# Designing a minibinder against a putative pre-16S rRNA nuclease

The target is a putative pre-16S rRNA nuclease from Gammaproteobacteria.

Target sequence: MPEIKTVIGFDFGSKYIGVAVGQISPSLAQPLTSLTVKNGELPWEEIEQLLEIWSPDALVVGIPLNMDGTKQSITYLAQDFLMQLKNRFQLPVFPVDERLTTVEARSRLFAVGGYKALKKKSIDSIAAQLIVEMWLENQ

Starting binder: SLEIIQKAVEKDKEYVRSIKDKGIVLSLEEFRDKMANMMLIFLVLVKLQLNVDEDELYDLHDKAVKIIENTKDQDEMAEKLIKLQEDFLKKYQ

Computed backbone of the complex, before any changes:
Amino acid sequence: MPEIKTVIGFDFGSKYIGVAVGQISPSLAQPLTSLTVKNGELPWEEIEQLLEIWSPDALVVGIPLNMDGTKQSITYLAQDFLMQLKNRFQLPVFPVDERLTTVEARSRLFAVGGYKALKKKSIDSIAAQLIVEMWLENQ
Amino acid sequence: SLEIIQKAVEKDKEYVRSIKDKGIVLSLEEFRDKMANMMLIFLVLVKLQLNVDEDELYDLHDKAVKIIENTKDQDEMAEKLIKLQEDFLKKYQ
Repeated sequence: MPEIKTVIGFDFGSKYIGVAVGQISPSLAQPLTSLTVKNGELPWEEIEQLLEIWSPDALVVGIPLNMDGTKQSITYLAQDFLMQLKNRFQLPVFPVDERLTTVEARSRLFAVGGYKALKKKSIDSIAAQLIVEMWLENQ
Repeated sequence: SLEIIQKAVEKDKEYVRSIKDKGIVLSLEEFRDKMANMMLIFLVLVKLQLNVDEDELYDLHDKAVKIIENTKDQDEMAEKLIKLQEDFLKKYQ
């Protein structure tokens, strides 16, 4: 099995997709950007460019679920996004249950950038960072 | 998950109170930065833990930004932001 060193993680949304990068050793994640979904079309060109820049060994996708674990429409769209990533890029793609954020997640976000970050709509890229961190914790 | 976010709001209240109780004097810019960080963490936790509607999330974000930008009194800003958090969570109780 090929060694995984670098991953790109996604916080899927119908309007915006958050992107973060992670590495296993040392275990670190950082937010990258937020991509816009235009007219229901996924931003494949931008995703391809990010993969060219970062050369990840695997991809990670957050799977949104209701608090009780049931699915809703966005859940199926995120799962479809995951499958499209597999088909387009020939990389392993791992799901992460987004409900698994913890008090530890709050600790890691302590200094996430304040007012400047809030104004930039960094919610999506920071959510992607947490998704990557959750995946890294299980490696 | 709702309990985790409710506890986070209680921690935010304690944080705001501690600034006042310790006599820490912050510029308006410094206080805005701390309140923005508090709200950004809240928004990310809500997004991941509750799987809220995207329009509701970004509306909540816009409201937080407007409070931070338009409120010059630090106590008033903090009170409005905590109220915003609590009012949003009432939907899930």

Every structure and every effect on binding described here is a computed prediction, not a measurement.

## Candidate 1

The binder's Asn37 hydrogen-bonds to the target's backbone at Phe110 and Val112, its Gln49 at Arg99 and Thr101, and its Glu54 at Ser14 and Lys15. Is Asn37Ser + Gln49Tyr + Glu54Asp affinity-enhancing, affinity-reducing or neutral?

Neutral, by prediction, so the starting design remains the current lead. All three replacements still bond to target backbone, which may explain the tie, although Asp54 sits near the like charge of the target's Asp124.

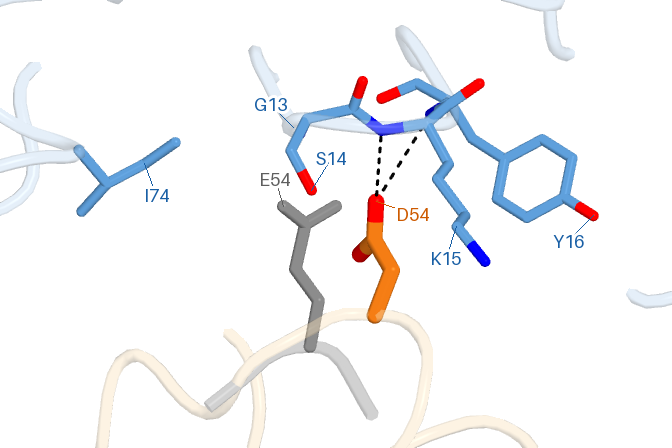
Glu54Asp, with the old side chain gray, the new one orange, and target residues including Ser14, Lys15 and Tyr16 blue. These views use one predicted model apiece and draw its polar contacts as dashes; the description keeps to bonds found in a majority of the models.

## Candidate 2

Leu48, on the binder's second helix, nestles among the target's Glu98, Thr101, Ala127, Leu130 and Ile131. Would Leu48Tyr strengthen the grip?

No, the predicted grip weakens. Tyrosine bonds to the backbone of the target's Ala127 but leaves Thr101, and the binder's Val44 loses touch with Ala127. A large ring with a polar tip probably fits this mostly nonpolar site poorly.

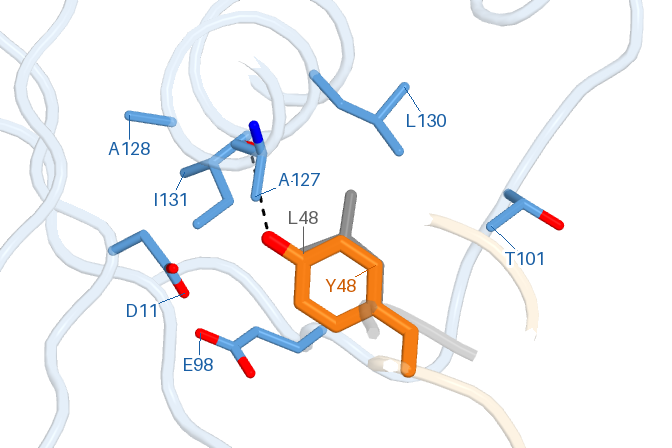
Leu48Tyr among the target's Glu98, Thr101, Ala127, Leu130 and Ile131.

## Candidate 3

Glu69, on the binder's third helix, touches and hydrogen-bonds to the target's Tyr115 and forms a salt bridge with its Lys119. Is Glu69His worth making?

Not for binding, as no change is expected. Histidine keeps only the hydrogen bond, suggesting that the salt bridge adds little.

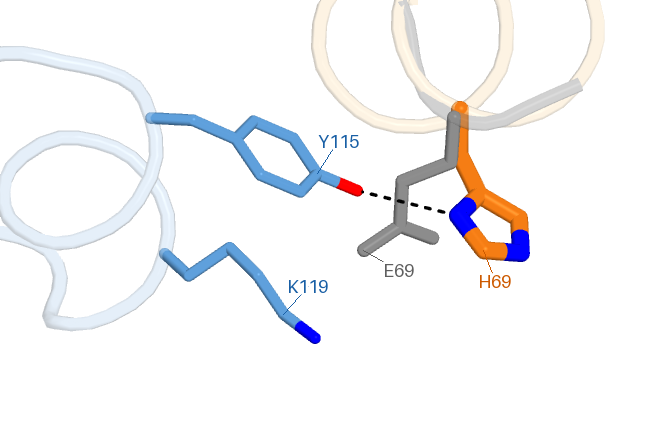
Glu69His beside the target's Tyr115 and Lys119.

## Candidate 4

The binder's Ala8 and Leu57 only graze the target's Arg106 and Ile123, respectively. Binder His61 touches the target's Leu118 and Ile123, bonding to the former's backbone. How should we classify Ala8Asp + Leu57Tyr + His61Leu?

As neutral for predicted affinity. Asp8 pairs with target Arg106, Tyr57 rests on target Ile123, and Leu61 trades the hydrogen bond for broader packing. Meanwhile the binder's Leu40 loses contacts, so gains and losses may cancel.

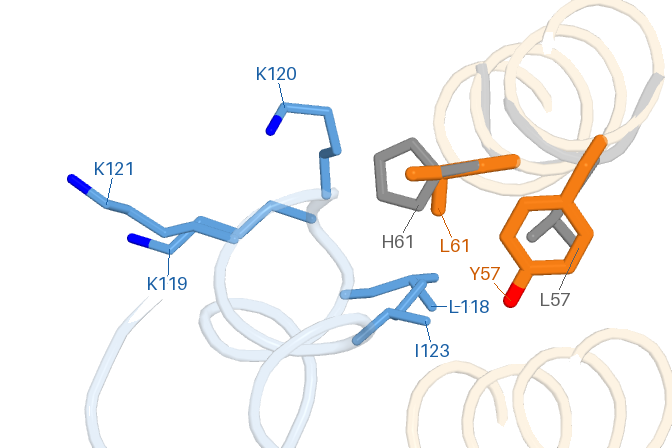
His61Leu and Leu57Tyr near the target's Leu118, Lys119, Lys120 and Ile123.

## Candidate 5

Leu43, on the binder's second helix, leans against the target's Ile123. Would Leu43Asp tighten the hold?

No, modelled binding stays roughly where it was. Aspartate still reaches Ile123, and its tolerated charge suggests that this position depends little on hydrophobic burial.

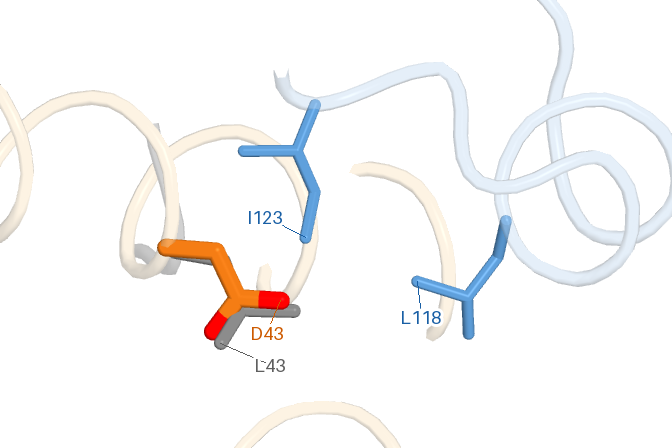
Leu43Asp beside the target's Leu118 and Ile123.

## Candidate 6

The binder's Asp33 bonds to the backbone of target Tyr115, its Leu48 fills the site around target Ala127, and its loop residue Asn51 touches target Pro64 and Leu65. Is Asp33Lys + Leu48Phe + Asn51Pro worthwhile?

Probably not, since binding is predicted to fall. Phe48 keeps leucine's partners, but Lys33 lacks the backbone bond and Pro51 merely brushes the target's Asn66. Any of the three could be responsible.

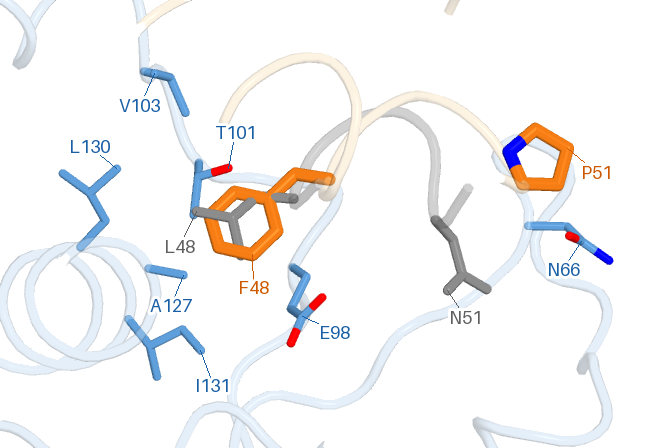
Leu48Phe and Asn51Pro with target residues including Asn66, Glu98, Ala127 and Ile131.

## Candidate 7

Asp55, on the binder's third helix, forms a salt bridge with the target's Lys15. Does Asp55Leu raise affinity, lower it or leave it alone?

Computed affinity is about unchanged. Leucine hardly reaches Lys15, so the bridge seems dispensable, perhaps because water competes for both charges.

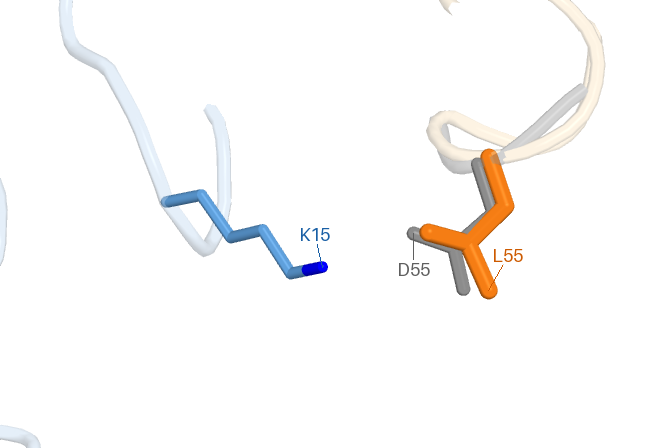
Asp55Leu beside the target's Lys15.

## Candidate 8

Tyr58, on the same binder helix, lies against the target's Tyr16 and hydrogen-bonds to its Asp124. Would Tyr58Asn strengthen binding?

No, predicted binding holds about level. Asparagine gives up both contacts and just skims the target's Lys121. New contacts elsewhere, including binder Lys7 and Lys11 against target Val103, might compensate.

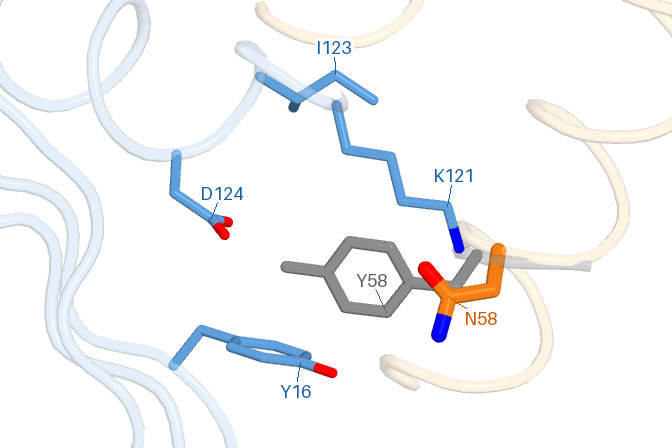
Tyr58Asn with the target's Tyr16, Lys121, Ile123 and Asp124.

## Candidate 9

The binder's Val44 sits among the target's Leu109, Ile123, Ile126 and Ala127. Binder Gln49 bonds to target Arg99 and Thr101, while Tyr92, on the binder's fourth helix, grazes target Met67. Is Val44Phe + Gln49Glu + Tyr92Lys worth a try?

Probably not, as weaker binding is expected. Neither Glu49 nor Lys92 holds a lasting contact, and Phe44 exchanges target Ile123 for Leu130. Lost hydrogen bonds and crowding by the ring are both plausible causes.

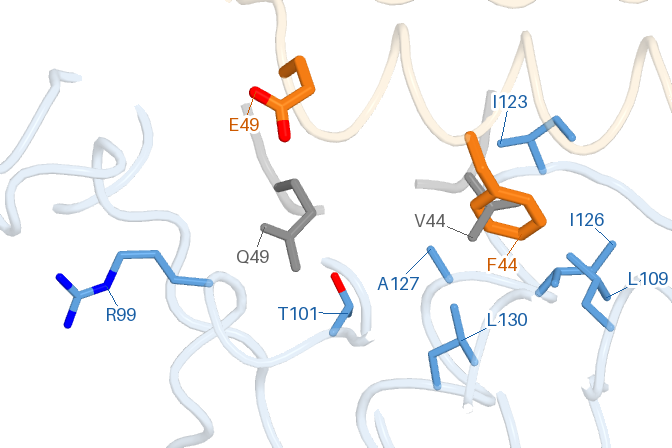
Val44Phe and Gln49Glu with target residues including Arg99, Thr101, Leu109 and Ile126.

## Candidate 10

Return to the binder's Leu48, lodged among the target's Glu98, Thr101, Ala127, Leu130 and Ile131. Is Leu48Ile enhancing, reducing or neutral?

Neutral, according to the prediction. Isoleucine keeps Glu98, Ala127 and Leu130 as partners. Like tyrosine, it loses Thr101, so tyrosine's setback more likely reflects bulk or polarity than that missing contact.

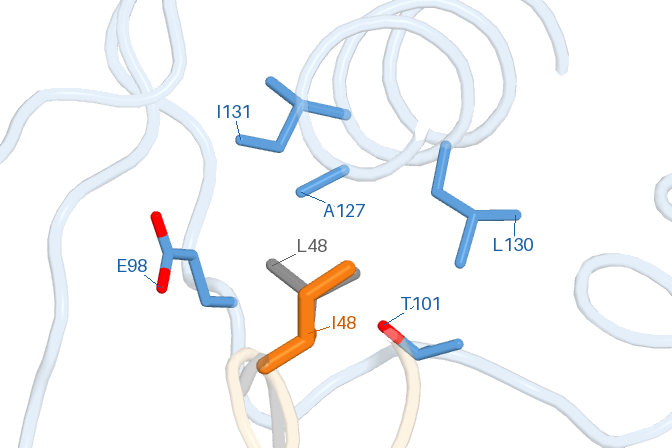
Leu48Ile among the target's Glu98, Thr101, Ala127, Leu130 and Ile131.

## Candidate 11

Ala8, on the binder's first helix, scarcely reaches the target's Arg106. Would Ala8Phe give a firmer grip?

Yes, it is predicted to strengthen binding, and this candidate becomes the current lead. The ring lies against Arg106, whose long side chain offers a packing surface as well as a charge. Phenylalanine probably covers surface that alanine is too short to reach.

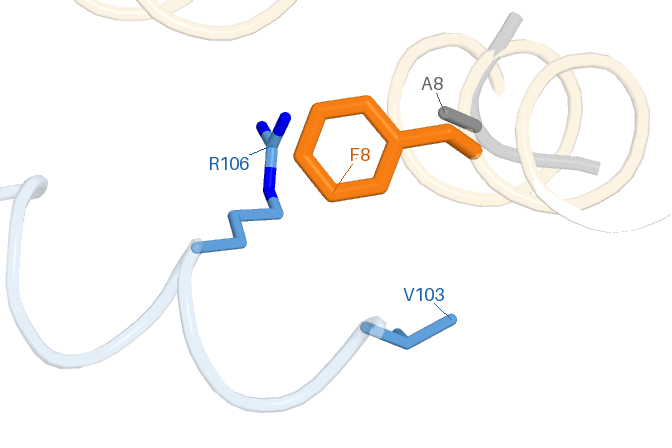
Ala8Phe beside the target's Val103 and Arg106.

## Candidate 12

In the current lead, Ile41 on the second helix touches the target's Arg106 and Leu109. Is Ile41Thr worth adding?

Not for binding, which is expected to stay the same. Threonine makes no persistent contact, so isoleucine's packing appears to contribute little here.

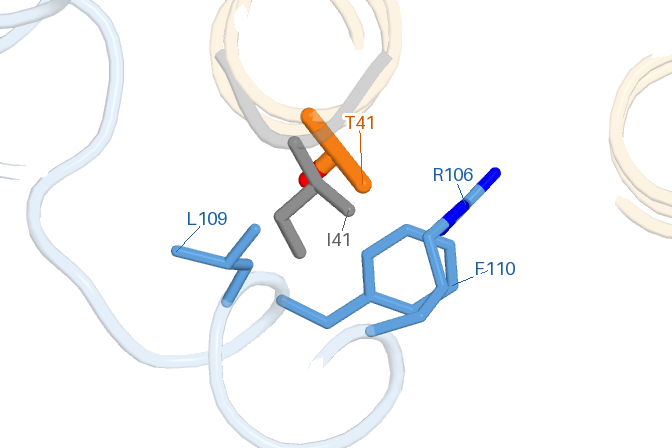
Ile41Thr near the target's Arg106, Leu109 and Phe110.

## Candidate 13

The binder's Asn37 now bonds to target backbone at Phe110 and Gly114, its Leu48 occupies the usual site, and its Asn51 touches target Leu65. Where would you place Asn37Ser + Leu48Phe + Asn51Pro?

Among the variants that reduce predicted affinity. Ser37 finds the backbone of target Gly113, but Phe48 leaves target Thr101 and Pro51 has almost no contact. Candidate 6 shares Leu48Phe + Asn51Pro, which casts suspicion on that pair without separating its members.

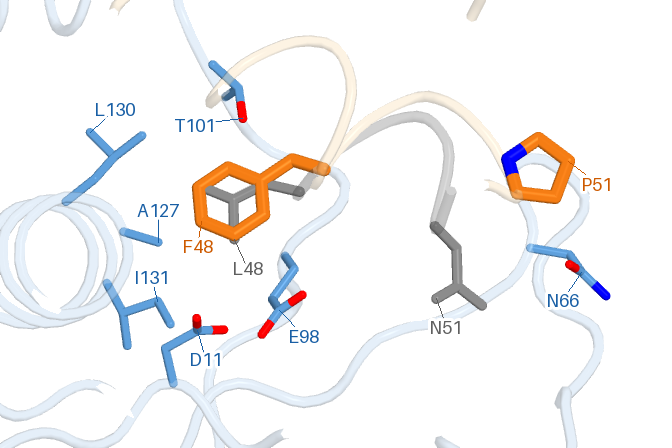
Leu48Phe and Asn51Pro near target residues including Asn66, Thr101, Ala127 and Leu130.

## Candidate 14

Asp33, on the binder's second helix, touches the target's Gly114 and bonds to the backbone of its Tyr115. Would Asp33Ala improve the hold?

No, the modelled hold loosens. Alanine still touches Gly114, but its side chain cannot accept a hydrogen bond. That loss is the likely cause, and it may also contribute to the decline of candidate 6, which has lysine here.

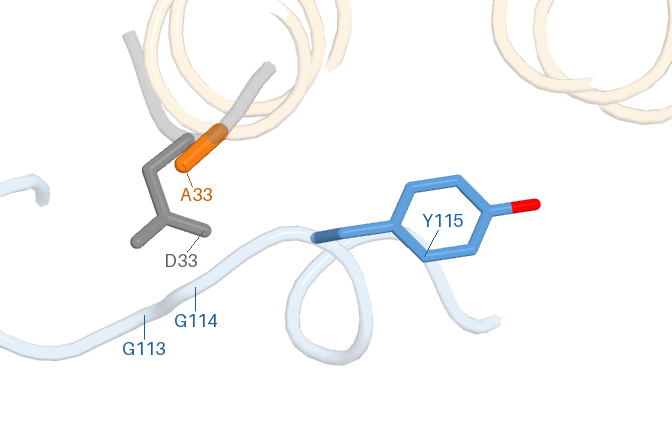
Asp33Ala beside the target's Gly113, Gly114 and Tyr115.

## Candidate 15

Lys11, on the binder's first helix, has no stable target partner. Binder Ile41 touches target Arg106 and Leu109, and binder Asn51 touches target Leu65. Is Lys11Glu + Ile41Thr + Asn51Asp worth it?

Probably, yes. A gain in binding is predicted, and all three join Ala8Phe in the current lead. Glu11 forms a salt bridge with target Arg106 and a hydrogen bond with target Thr102. Thr41 meets the target's Ala105, Arg106 and Leu109, and Asp51 meets its Ile74.

Replacing a positive charge with a negative one near arginine is an appealing explanation, especially as Ile41Thr alone is neutral. Still, neither Lys11Glu nor Asn51Asp is tested alone, so the credit stays with the group.

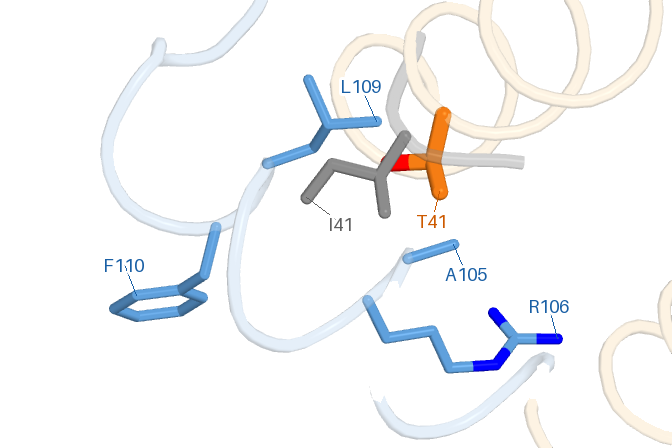
Ile41Thr with the target's Ala105, Arg106, Leu109 and Phe110.

## Candidate 16

The binder's Phe8 now rests on the target's Thr102 and Arg106, and its backbone bonds to that arginine. Does Phe8Glu enhance affinity, reduce it or make no difference?

It reduces computed affinity. Glu8 touches both partners and forms a salt bridge with Arg106, but the binder's Glu11 loses its own bridge and its bond to Thr102. The two carboxylates probably compete for one arginine.

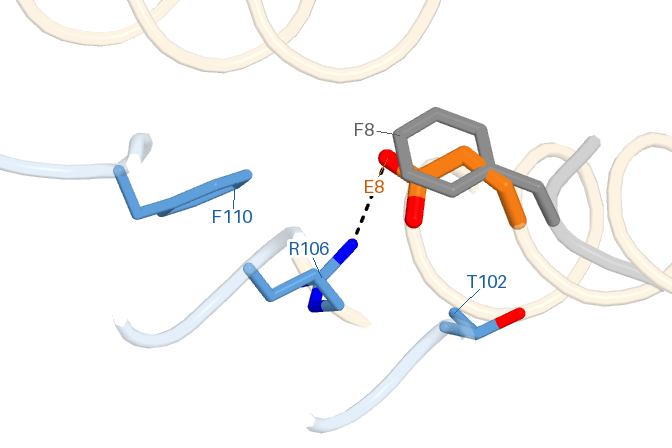
Phe8Glu near the target's Thr102, Arg106 and Phe110.

## Candidate 17

Start again from the binder's Phe8, lying against the target's Thr102 and Arg106. Would Phe8Ile strengthen the grip?

No, predicted binding stays about where it was, and the current lead keeps phenylalanine. Isoleucine loses Thr102 but retains both the packing and the backbone bond with Arg106. A sizeable nonpolar side chain seems sufficient, aromatic or not.

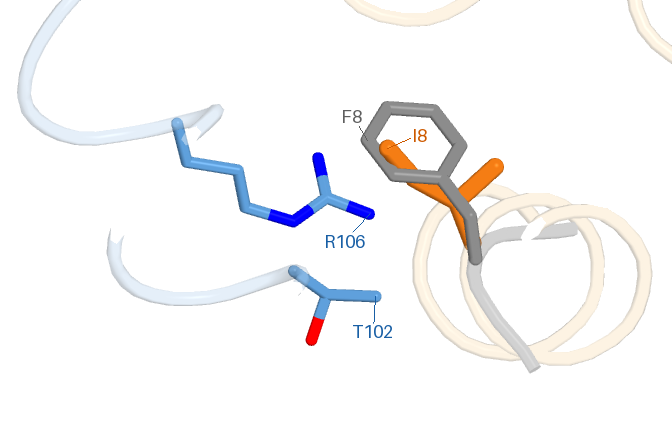
Phe8Ile beside the target's Thr102 and Arg106.

## What does this target want from a binder?

The best design overall is candidate 15, carrying Ala8Phe + Lys11Glu + Ile41Thr + Asn51Asp. It is predicted to bind far better than the starting design, and its interface is modelled with confidence.

Final sequence: SLEIIQKFVEEDKEYVRSIKDKGIVLSLEEFRDKMANMMLTFLVLVKLQLDVDEDELYDLHDKAVKIIENTKDQDEMAEKLIKLQEDFLKKYQ

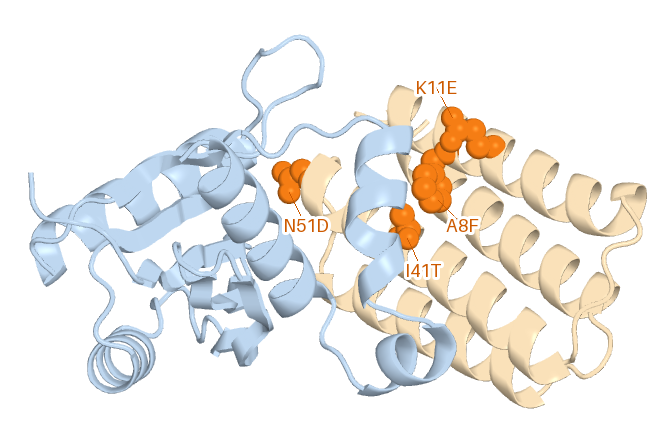
The whole final complex, with the target pale blue, the binder pale orange, and side chains that differ from the start as orange spheres.

On the binder's first helix, the predictions favor a sizeable nonpolar residue at position 8, set against the target's Arg106. They also favor glutamate at 11, which pairs with that arginine, at least when accompanied by threonine at 41 and aspartate at 51.

On the second helix, they favor aspartate at 33 to bond with the backbone of the target's Tyr115, and leucine or isoleucine at 48 for the site around its Ala127. Keeping the binder's Val44 and Gln49 looks prudent, though that evidence comes from combined substitutions. Binder positions 43, 55, 58 and 69 each tolerate the replacement tried, so a modelled contact need not be an essential one.

The predictions argue against tyrosine at 48, alanine at 33, glutamate at 8 alongside Glu11, and the combinations containing Leu48Phe + Asn51Pro.